The starting design was a 63-residue minibinder of two helices, both lying against a putative bacterial pre-16S rRNA nuclease. Every structure described here was predicted, and every judgement about binding was drawn from those predictions, with nothing measured.

Target sequence: MKILAIDPGKKRIGLAASDALHLTTRLLPVLEVSGLSESLRELAKLIATEEFQKVVIGLPLNMDGTEGEPARAAKAMAERLRRELAAKKISCEVELWDERLTSFEAEQRTRQQGVAKAKAKAFLDSVAAEVLLEDYLASHPQESE

Starting binder sequence: SERRELARRILRYMEREAEQLREIIRAHREAGDDEGLRVVLGIKARILERIVRRVRRALRRAQ

Structure prediction before any mutation:
């Protein structure tokens, strides 16, 4: 089953995908949206078109395990996405994944990169989604068909 | 064959990744962001190492 990983952001949403055999991961184009409603419509369209059967959304908890505004926003996105998929009768599971235990070095680099151009920064958003997906796959070794 | 199908999947992956890496390099050079490029390439290299291990396992099973 193909898995879509989502790095939730305020105006840019990082995206990465696995193949159906969970052998490879790859970046997808960053999704640039004006608001949550547009992002949900575009994500549901992508999920249906590419036939993703699972979505993993990063859950950016504070390091002490408490929830800040980003974590609450990720949970709201997940709940709204589940409703959007159900309304459209799209069979796809939505899971939140704790980002505190992802690859620390890679996560710190992608989040703290303070660099200039939106296009270069957009790649960092999708790279963060790919790191999330790789860590998810490593934690879920039931990849056999 | 199962091995031939794996090879096709891997070839498509490699073709997509090569194109993606060229675009990543171009975007970072246009931004003058050598440090960001180094970070992204380091991450992509580690991910590729994981992919190689998974592919190697799949090839062993396909025998």
């Amino acid at each position: 089953m193909k898995i879509l990983a989502i790095d939730p952001g305020k105006k840019r949403i990082g995206l990465a995908a696995s193949d159906a055999l969970h052998l490879t991961t790859r970046l997808l184009p960053v999704l640039e949206v004006s608001g949550l409603s547009e992002s949900l419509r575009e994500l549901a369209k992508l999920i249906a078109t590419e036939e993703f059967q699972k979505v993993v959304i990063g859950l950016p908890l504070n390091m002490d395990g408490t929830e800040g505004e980003p974590a609450r926003a990720a949970k709201a996105m997940a709940e709204r996405l589940r409703r959007e998929l159900a309304a459209k009768k799209i069979s796809c599971e939505v899971e939140l994944w704790d980002e505190r235990l992802t690859s620390f070095e890679a996560e710190q680099r992608t989040r703290q990169q303070g660099v200039a151009k939106a296009k270069a920064k957009a790649f960092l958003d999708s790279v963060a989604a790919e790191v999330l997906l790789e860590d998810y796959l490593a934690s879920h070794p039931q990849e056999s068909e | 064959s199962e091995r031939r199908e794996l090879a096709r999947r891997i070839l498509r992956y490699m073709e997509r990744e090569a194109e993606q890496l060229r675009e990543i390099i171009r975007a970072h050079r246009e931004a003058g962001d050598d440090e960001g490029l180094r970070v992204v390439l380091g991450i992509k290299a580690r991910i590729l190492e994981r992919i190689v291990r998974r592919v190697r396992r799949a090839l062993r099973r396909a025998q």

The binder's first helix ran from target residues L21, T24, R26 and L27 across to K119, A120 and F123. Its second helix came back along target L124, V127, E130 and E134, ending beside the loop that carries H22 and L23.

Each variant was built on the best design so far, called the reference, and compared with it. Edits always refer to binder residues.

## Variant 1: L6Y + A58E

Binder L6 only grazed target L21 and L23, while binder A58 rested on that same L23. With L6Y + A58E, the design was predicted to bind much more weakly, and the start remained the reference.

No reliable binding pose emerged. Tyrosine may have crowded the target loop, or glutamate may have suited a leucine neighbour poorly, but the two effects could not be separated.

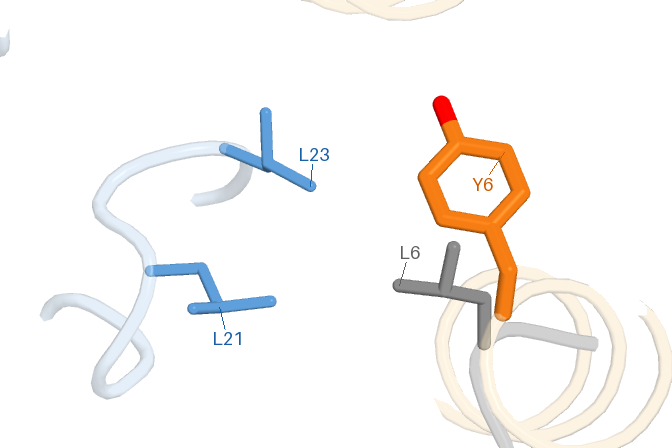
L6Y beside target L21 and L23, with the old side chain in gray, the new one in orange and target residues in blue. Each close-up shows one of several predicted models, with close polar atoms joined by dashes; the discussion ignores those that don't recur across predictions.

## Variant 2: R46L + R54A

This pair replaced two arginines. Binder R46 formed a salt bridge with target E105. Binder R54 formed another with target E134, lay against target L23, and hydrogen-bonded to the backbone of H22 and L23. The variant came out far behind in the prediction and was dropped.

The model could not place it with confidence. Neither leucine nor alanine can replace arginine's charge or side-chain hydrogen bonds, so lost polar contacts were a plausible cause.

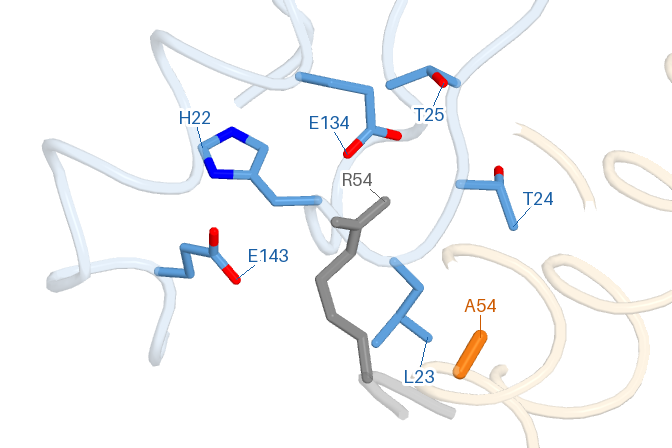
R54A, laid onto the reference pose, near target H22, L23, T24 and E134.

## Variant 3: Y13D + K44E

Binder Y13 leaned on target T24, and binder K44 paired with target E130. After Y13D + K44E, the modelled interaction became much weaker, so neither edit was kept.

There was no dependable pose to inspect. Reversing the charge at position 44 probably turned attraction into repulsion, while aspartate offered little of tyrosine's packing surface. Either could have mattered.

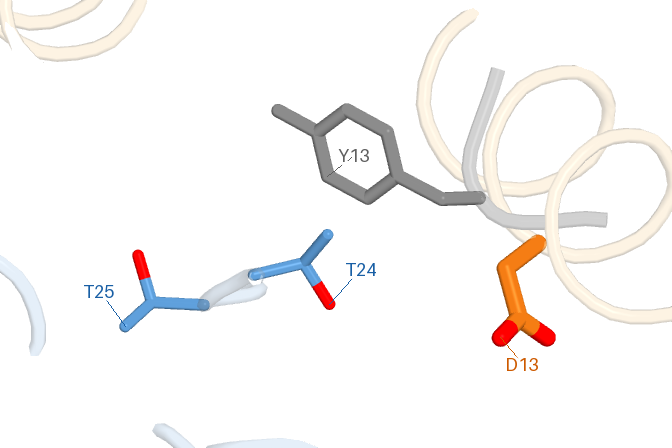
Y13D, superimposed on the reference pose, beside target T24 and T25.

## Variant 4: A27M + R54E

The small binder residue A27 sat against target K119 and F123, and binder R54 linked the target's H22–L23 backbone to its E134. A27M + R54E scored far below the reference and was discarded.

Its placement was uncertain. Glutamate at position 54 would face an acidic partner and could not donate the backbone hydrogen bonds. Methionine might also have been too large for the space alanine occupied.

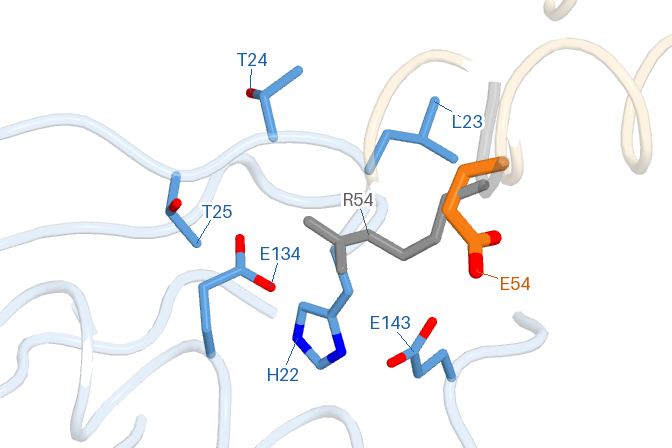
R54E, overlaid on the reference pose, with target H22, L23, T24 and E134.

## Variant 5: I51T + V55F

Binder I51 packed against target T24, while binder V55, one helical turn along, scarcely reached target L23. I51T + V55F was predicted to bind more tightly and became the reference.

The new F55 covered target L23 and T24, whereas T51 only brushed those residues and target E134. Binder A58 no longer packed against target L23, nor binder R50 against target E134. The contacts suggested that the aromatic ring reached loop surface that valine could not, although neither edit was tested alone.

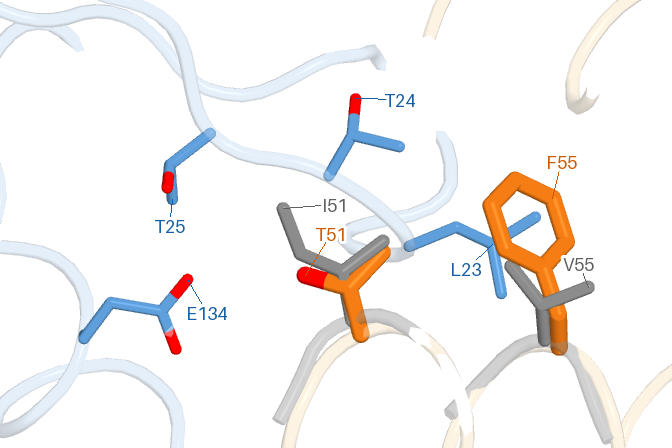
I51T + V55F beside target L23, T24, T25 and E134.

## Variant 6: I43Q + R54I

Binder I43 made a hydrophobic contact with target V127, and binder R54 still held the target's loop backbone and E134. By the model, I43Q + R54I was far less likely to bind, and the reference stood.

No convincing pose was found. Isoleucine could in principle keep some of arginine's nonpolar packing, but none of its polar bonds. Placing a polar glutamine beside target V127 may have added to the cost.

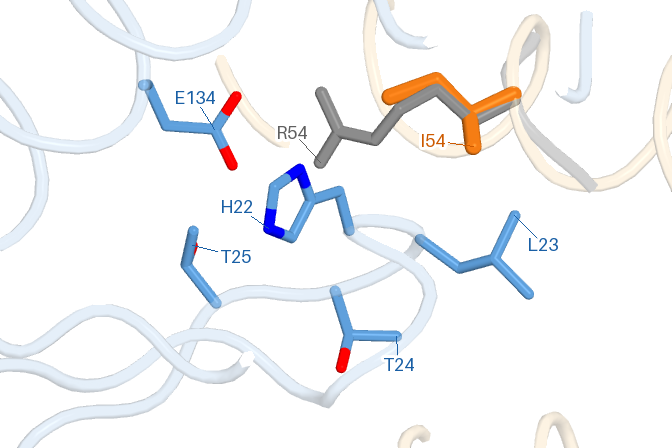
R54I, laid onto the reference pose, among target H22, L23, T24 and E134.

## Variant 7: Q20T + H28F

On the first helix, binder Q20 touched target L27 and binder H28 touched target A120. Q20T + H28F came out ahead in the prediction, and both edits joined I51T + V55F in the new reference.

T20 kept the contact with target L27, while F28 reached target L124 as well as A120. Elsewhere, binder R46 gained packing against target F104. Phenylalanine plausibly suited the nonpolar alanine and leucine patch better than histidine did, though a contribution from Q20T could not be excluded.

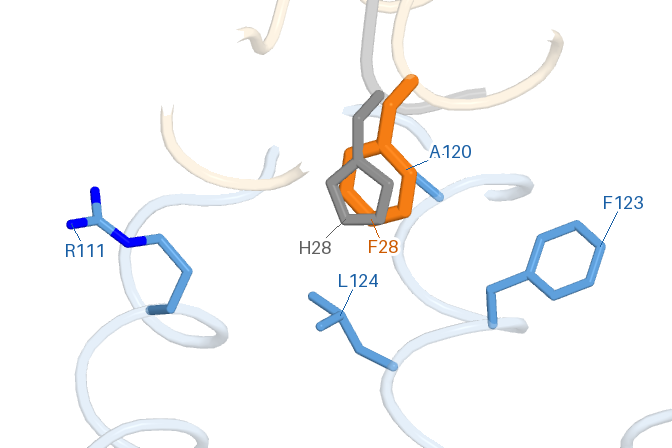
H28F near target R111, A120, F123 and L124.

## Variant 8: G36N + I43T

Binder G36 had no consistent contact with the target, and binder I43 rested on target V127. G36N + I43T left predicted binding about the same, so the reference was retained.

N36 now touched target L124, and T43 traded target V127 for F104, which binder V39 also reached. Meanwhile, binder R46 left target F104, binder T51 left target T24, and binder R50 lost a salt bridge to target E134. The gains and losses may have roughly cancelled.

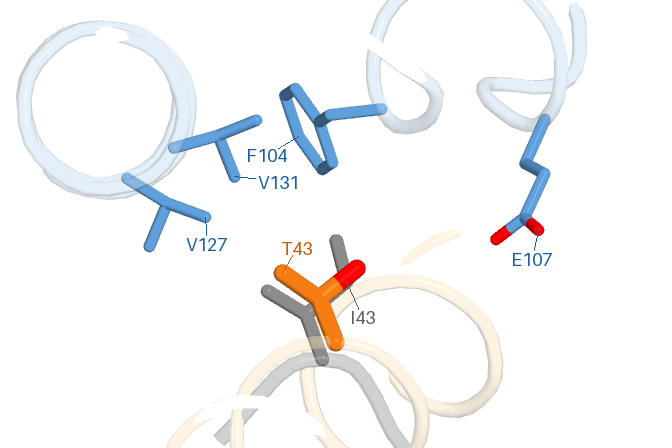
I43T with target F104, E107, V127 and V131.

## Variant 9: A7R + I43T

Here the edit to binder I43, the neighbour of target V127, came with one at binder A7, which had no steady target partner. The variant scored about level with the reference and was not adopted.

R7 made no lasting contact either. T43 touched both target V127 and F104, and binder V39 again took over from binder R46 against F104. Together with variant 8, this suggested that position 43 tolerated threonine, perhaps because it keeps isoleucine's branched shape.

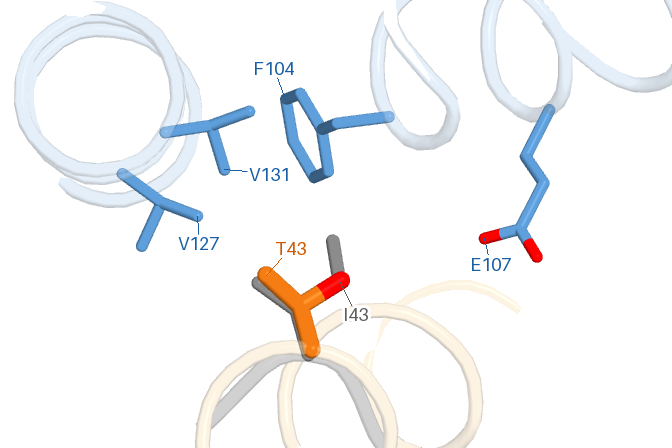
I43T among target F104, E107, V127 and V131.

## Variant 10: E35K + E49R

These edits reversed two charges. Binder E35 lightly brushed target R111, and binder E49 had no regular target contact. The modelled interaction was essentially unchanged, and the reference stayed in place.

Neither new side chain engaged the target steadily, which probably explained why the reversals mattered so little. Packing of binder T51 against target T24, and of binder R61 against target E145, disappeared without evident cost.

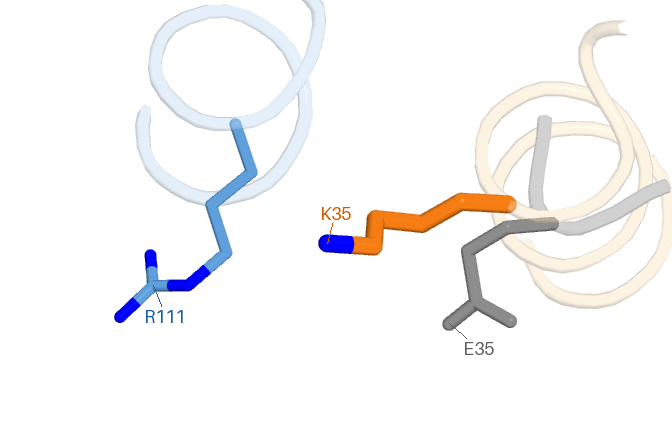
E35K beside target R111.

## Variant 11: E35R + R54V

Binder E35 lay at the edge of target R111, while binder R54 bonded to the target's H22–L23 backbone and E134. E35R + R54V was predicted to bind far more weakly and was set aside.

R35 found no steady partner. V54 still packed against target L23, but the hydrogen bonds and salt bridge were gone. Binder R50 gained packing with target E134, while binder R46 and T51 lost theirs with target F104 and T24. Since a positive charge at position 35 had been tolerated in variant 10, R54V was the likelier cause. Nonpolar contact alone seemed insufficient there.

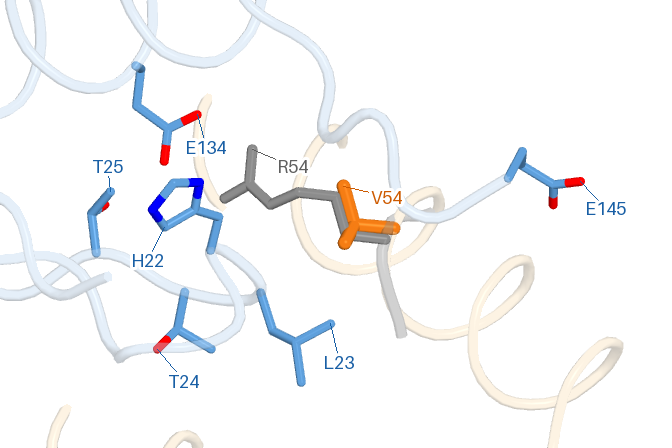
R54V near target H22, L23, T24 and E134.

## Variant 12: E35F + R54A

This pair changed the same binder residues: E35, with its glancing contact to target R111, and R54, which spanned the target's loop and E134. The variant fell far behind in the prediction and was not kept.

The model gave no trustworthy pose. Alanine is too short to span that gap and has no polar group to offer. R54A had now fared badly with two different partners, which pointed to the missing arginine without clearing E35F.

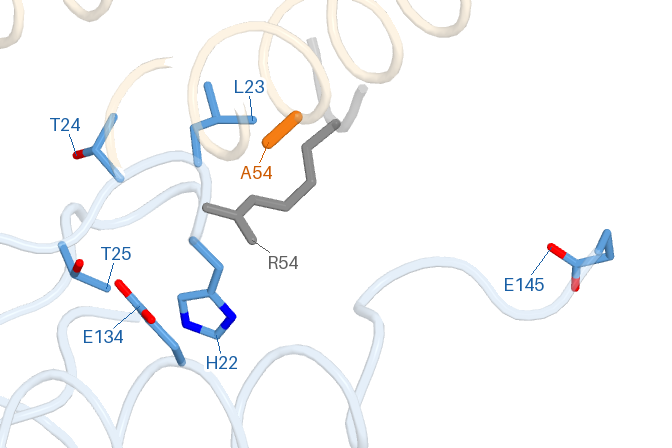
R54A beside target H22, L23, T24 and E134.

## Variant 13: I47A + F55W

Binder I47 lay across target E130 and E134, and binder F55 covered target L23 and T24. With I47A + F55W, the modelled interaction grew much weaker, leaving the reference unchanged.

W55 kept both loop contacts, but A47 reached only target E134. Binder K44 and R50 gained packing against target E130 and E134 respectively, while binder R46 and R61 lost it against target F104 and E145. Glutamates have nonpolar stems that an isoleucine can cover, so shrinking position 47 may have left a gap. The bulkier tryptophan could also have fitted less well.

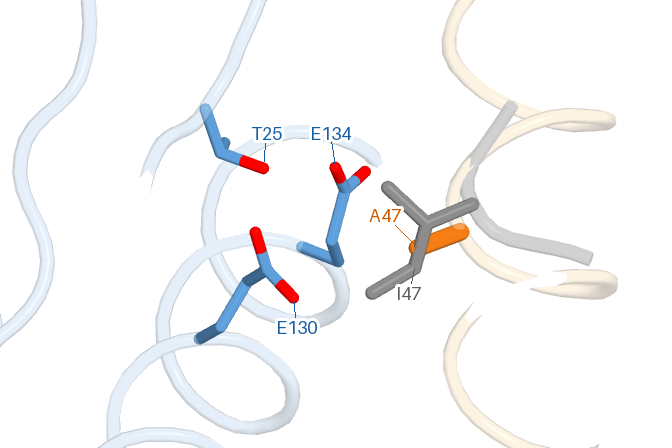
I47A with target T25, E130 and E134.

## Variant 14: Y13I + A27D

Binder Y13 rested on target T24, and binder A27 was tucked against target K119 and F123. Y13I + A27D scored far below the reference and went no further.

The binder shifted, bringing I13 to target R26 and D27 to target K121. Binder E17 now touched target R26 and hydrogen-bonded to the backbone of target L27. Binder R9 and A31 lost target L21 and K117, and binder R50 lost its salt bridge to target E134. Removing the aromatic ring, putting a charge in a snug site, or both may have displaced the helix.

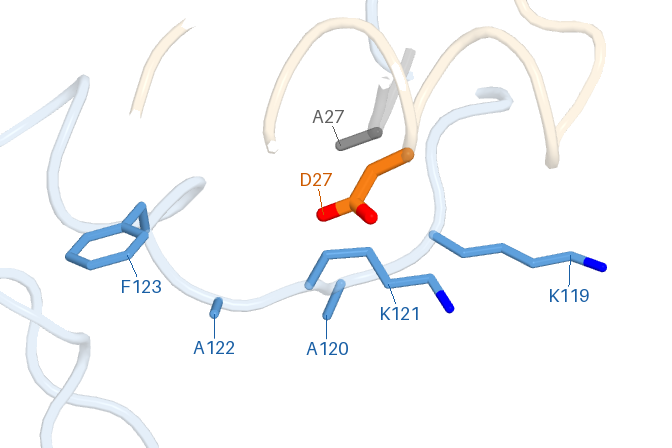
A27D near target K119, A120, K121 and F123.

## Variant 15: R54H + R61L

Binder R54 joined the target's loop backbone to its E134, and binder R61 touched target E145. The model made R54H + R61L less likely to bind, and the edits were dropped.

H54 kept only the packing against target L23, L61 had no steady contact, and binder T51 slipped off target T24. Histidine is shorter than arginine and usually neutral, which probably kept it from making the same bonds. The contacts did not explain why this setback was smaller than with other replacements at position 54.

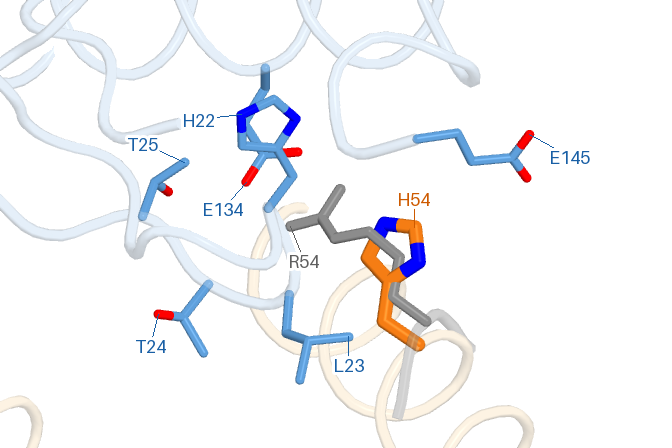
R54H among target H22, L23, E134 and E145.

## Variant 16: Y13T + V40Y

Binder Y13 contacted target T24, and binder V40 contacted target L124. Predicted binding was much weaker with Y13T + V40Y, so the reference held.

The pose moved, with T13 against target R26 and Y40 against target L124 and V127. Binder E17 gained the same contacts as in variant 14, and binder L6 replaced R9 against target L21. Binder R16 and T20 lost their packing with target R26 and L27. Two shifts following the loss of binder Y13 suggested that its ring helped position the first helix, although extra bulk at position 40 could have contributed.

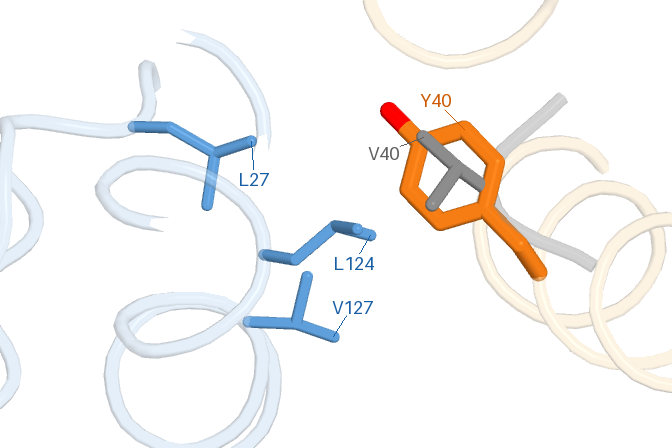
V40Y beside target L27, L124 and V127.

## Variant 17: D34E + T51V

Binder D34 had no persistent target contact, and binder T51 sat against target T24. D34E + T51V came out about even in the prediction and was not carried forward.

E34 remained unengaged, and V51 kept the contact with target T24. Binder R50 gained packing with target E134, while binder R46 and R61 lost theirs with target F104 and E145. Valine closely matches threonine in shape, so the hydroxyl at position 51 appeared dispensable.

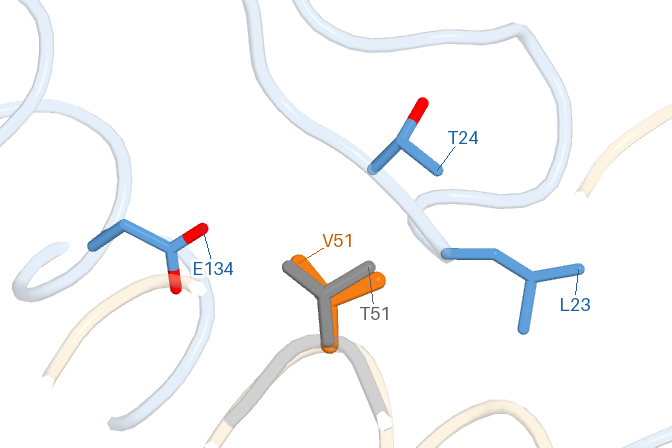
T51V near target L23, T24 and E134.

## The resulting design and what the target favoured

The best design was variant 7, carrying Q20T + H28F + I51T + V55F. It was predicted to bind far more tightly than the start, and its interface was modelled with confidence.

Final binder sequence: SERRELARRILRYMEREAETLREIIRAFREAGDDEGLRVVLGIKARILERTVRRFRRALRRAQ

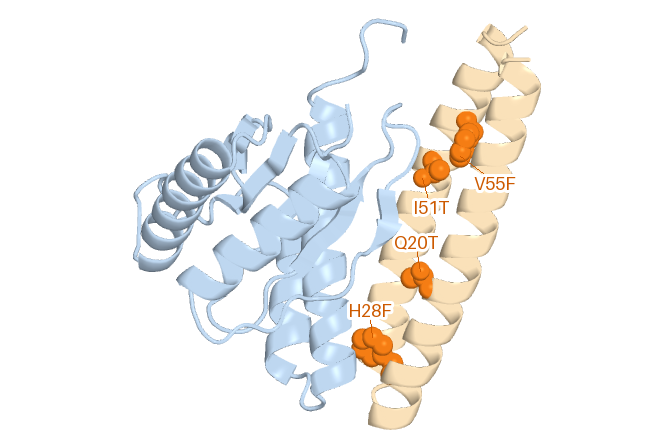
The whole final complex, with the target in pale blue, the binder in pale orange and the side chains that differ from the start as orange spheres.

The predictions most consistently favoured arginine at binder position 54, where one side chain bonded to the target's H22–L23 backbone, packed against its L23 and paired with its E134. Every variant that replaced it fell behind, though each carried a second edit. Nearby, the favoured design met target E130 and E134 with positive residues at binder positions 44 and 50 and an isoleucine at 47.

They also favoured aromatic packing at both ends of the interface: binder Y13 and F55 on the target's L23–T24 loop, and binder F28 on target A120 and L124. Small branched side chains sufficed at binder positions 20, 43 and 51, and the peripheral positions 7, 35 and 49 accepted positive charges.

The changes to avoid, by these predictions, were replacing binder R54 or Y13 and, less certainly, shrinking I47, reversing the charge of K44, or enlarging A27, V40 or F55. Because all edits came in pairs, the patterns that recurred with different partners were the firmest guide.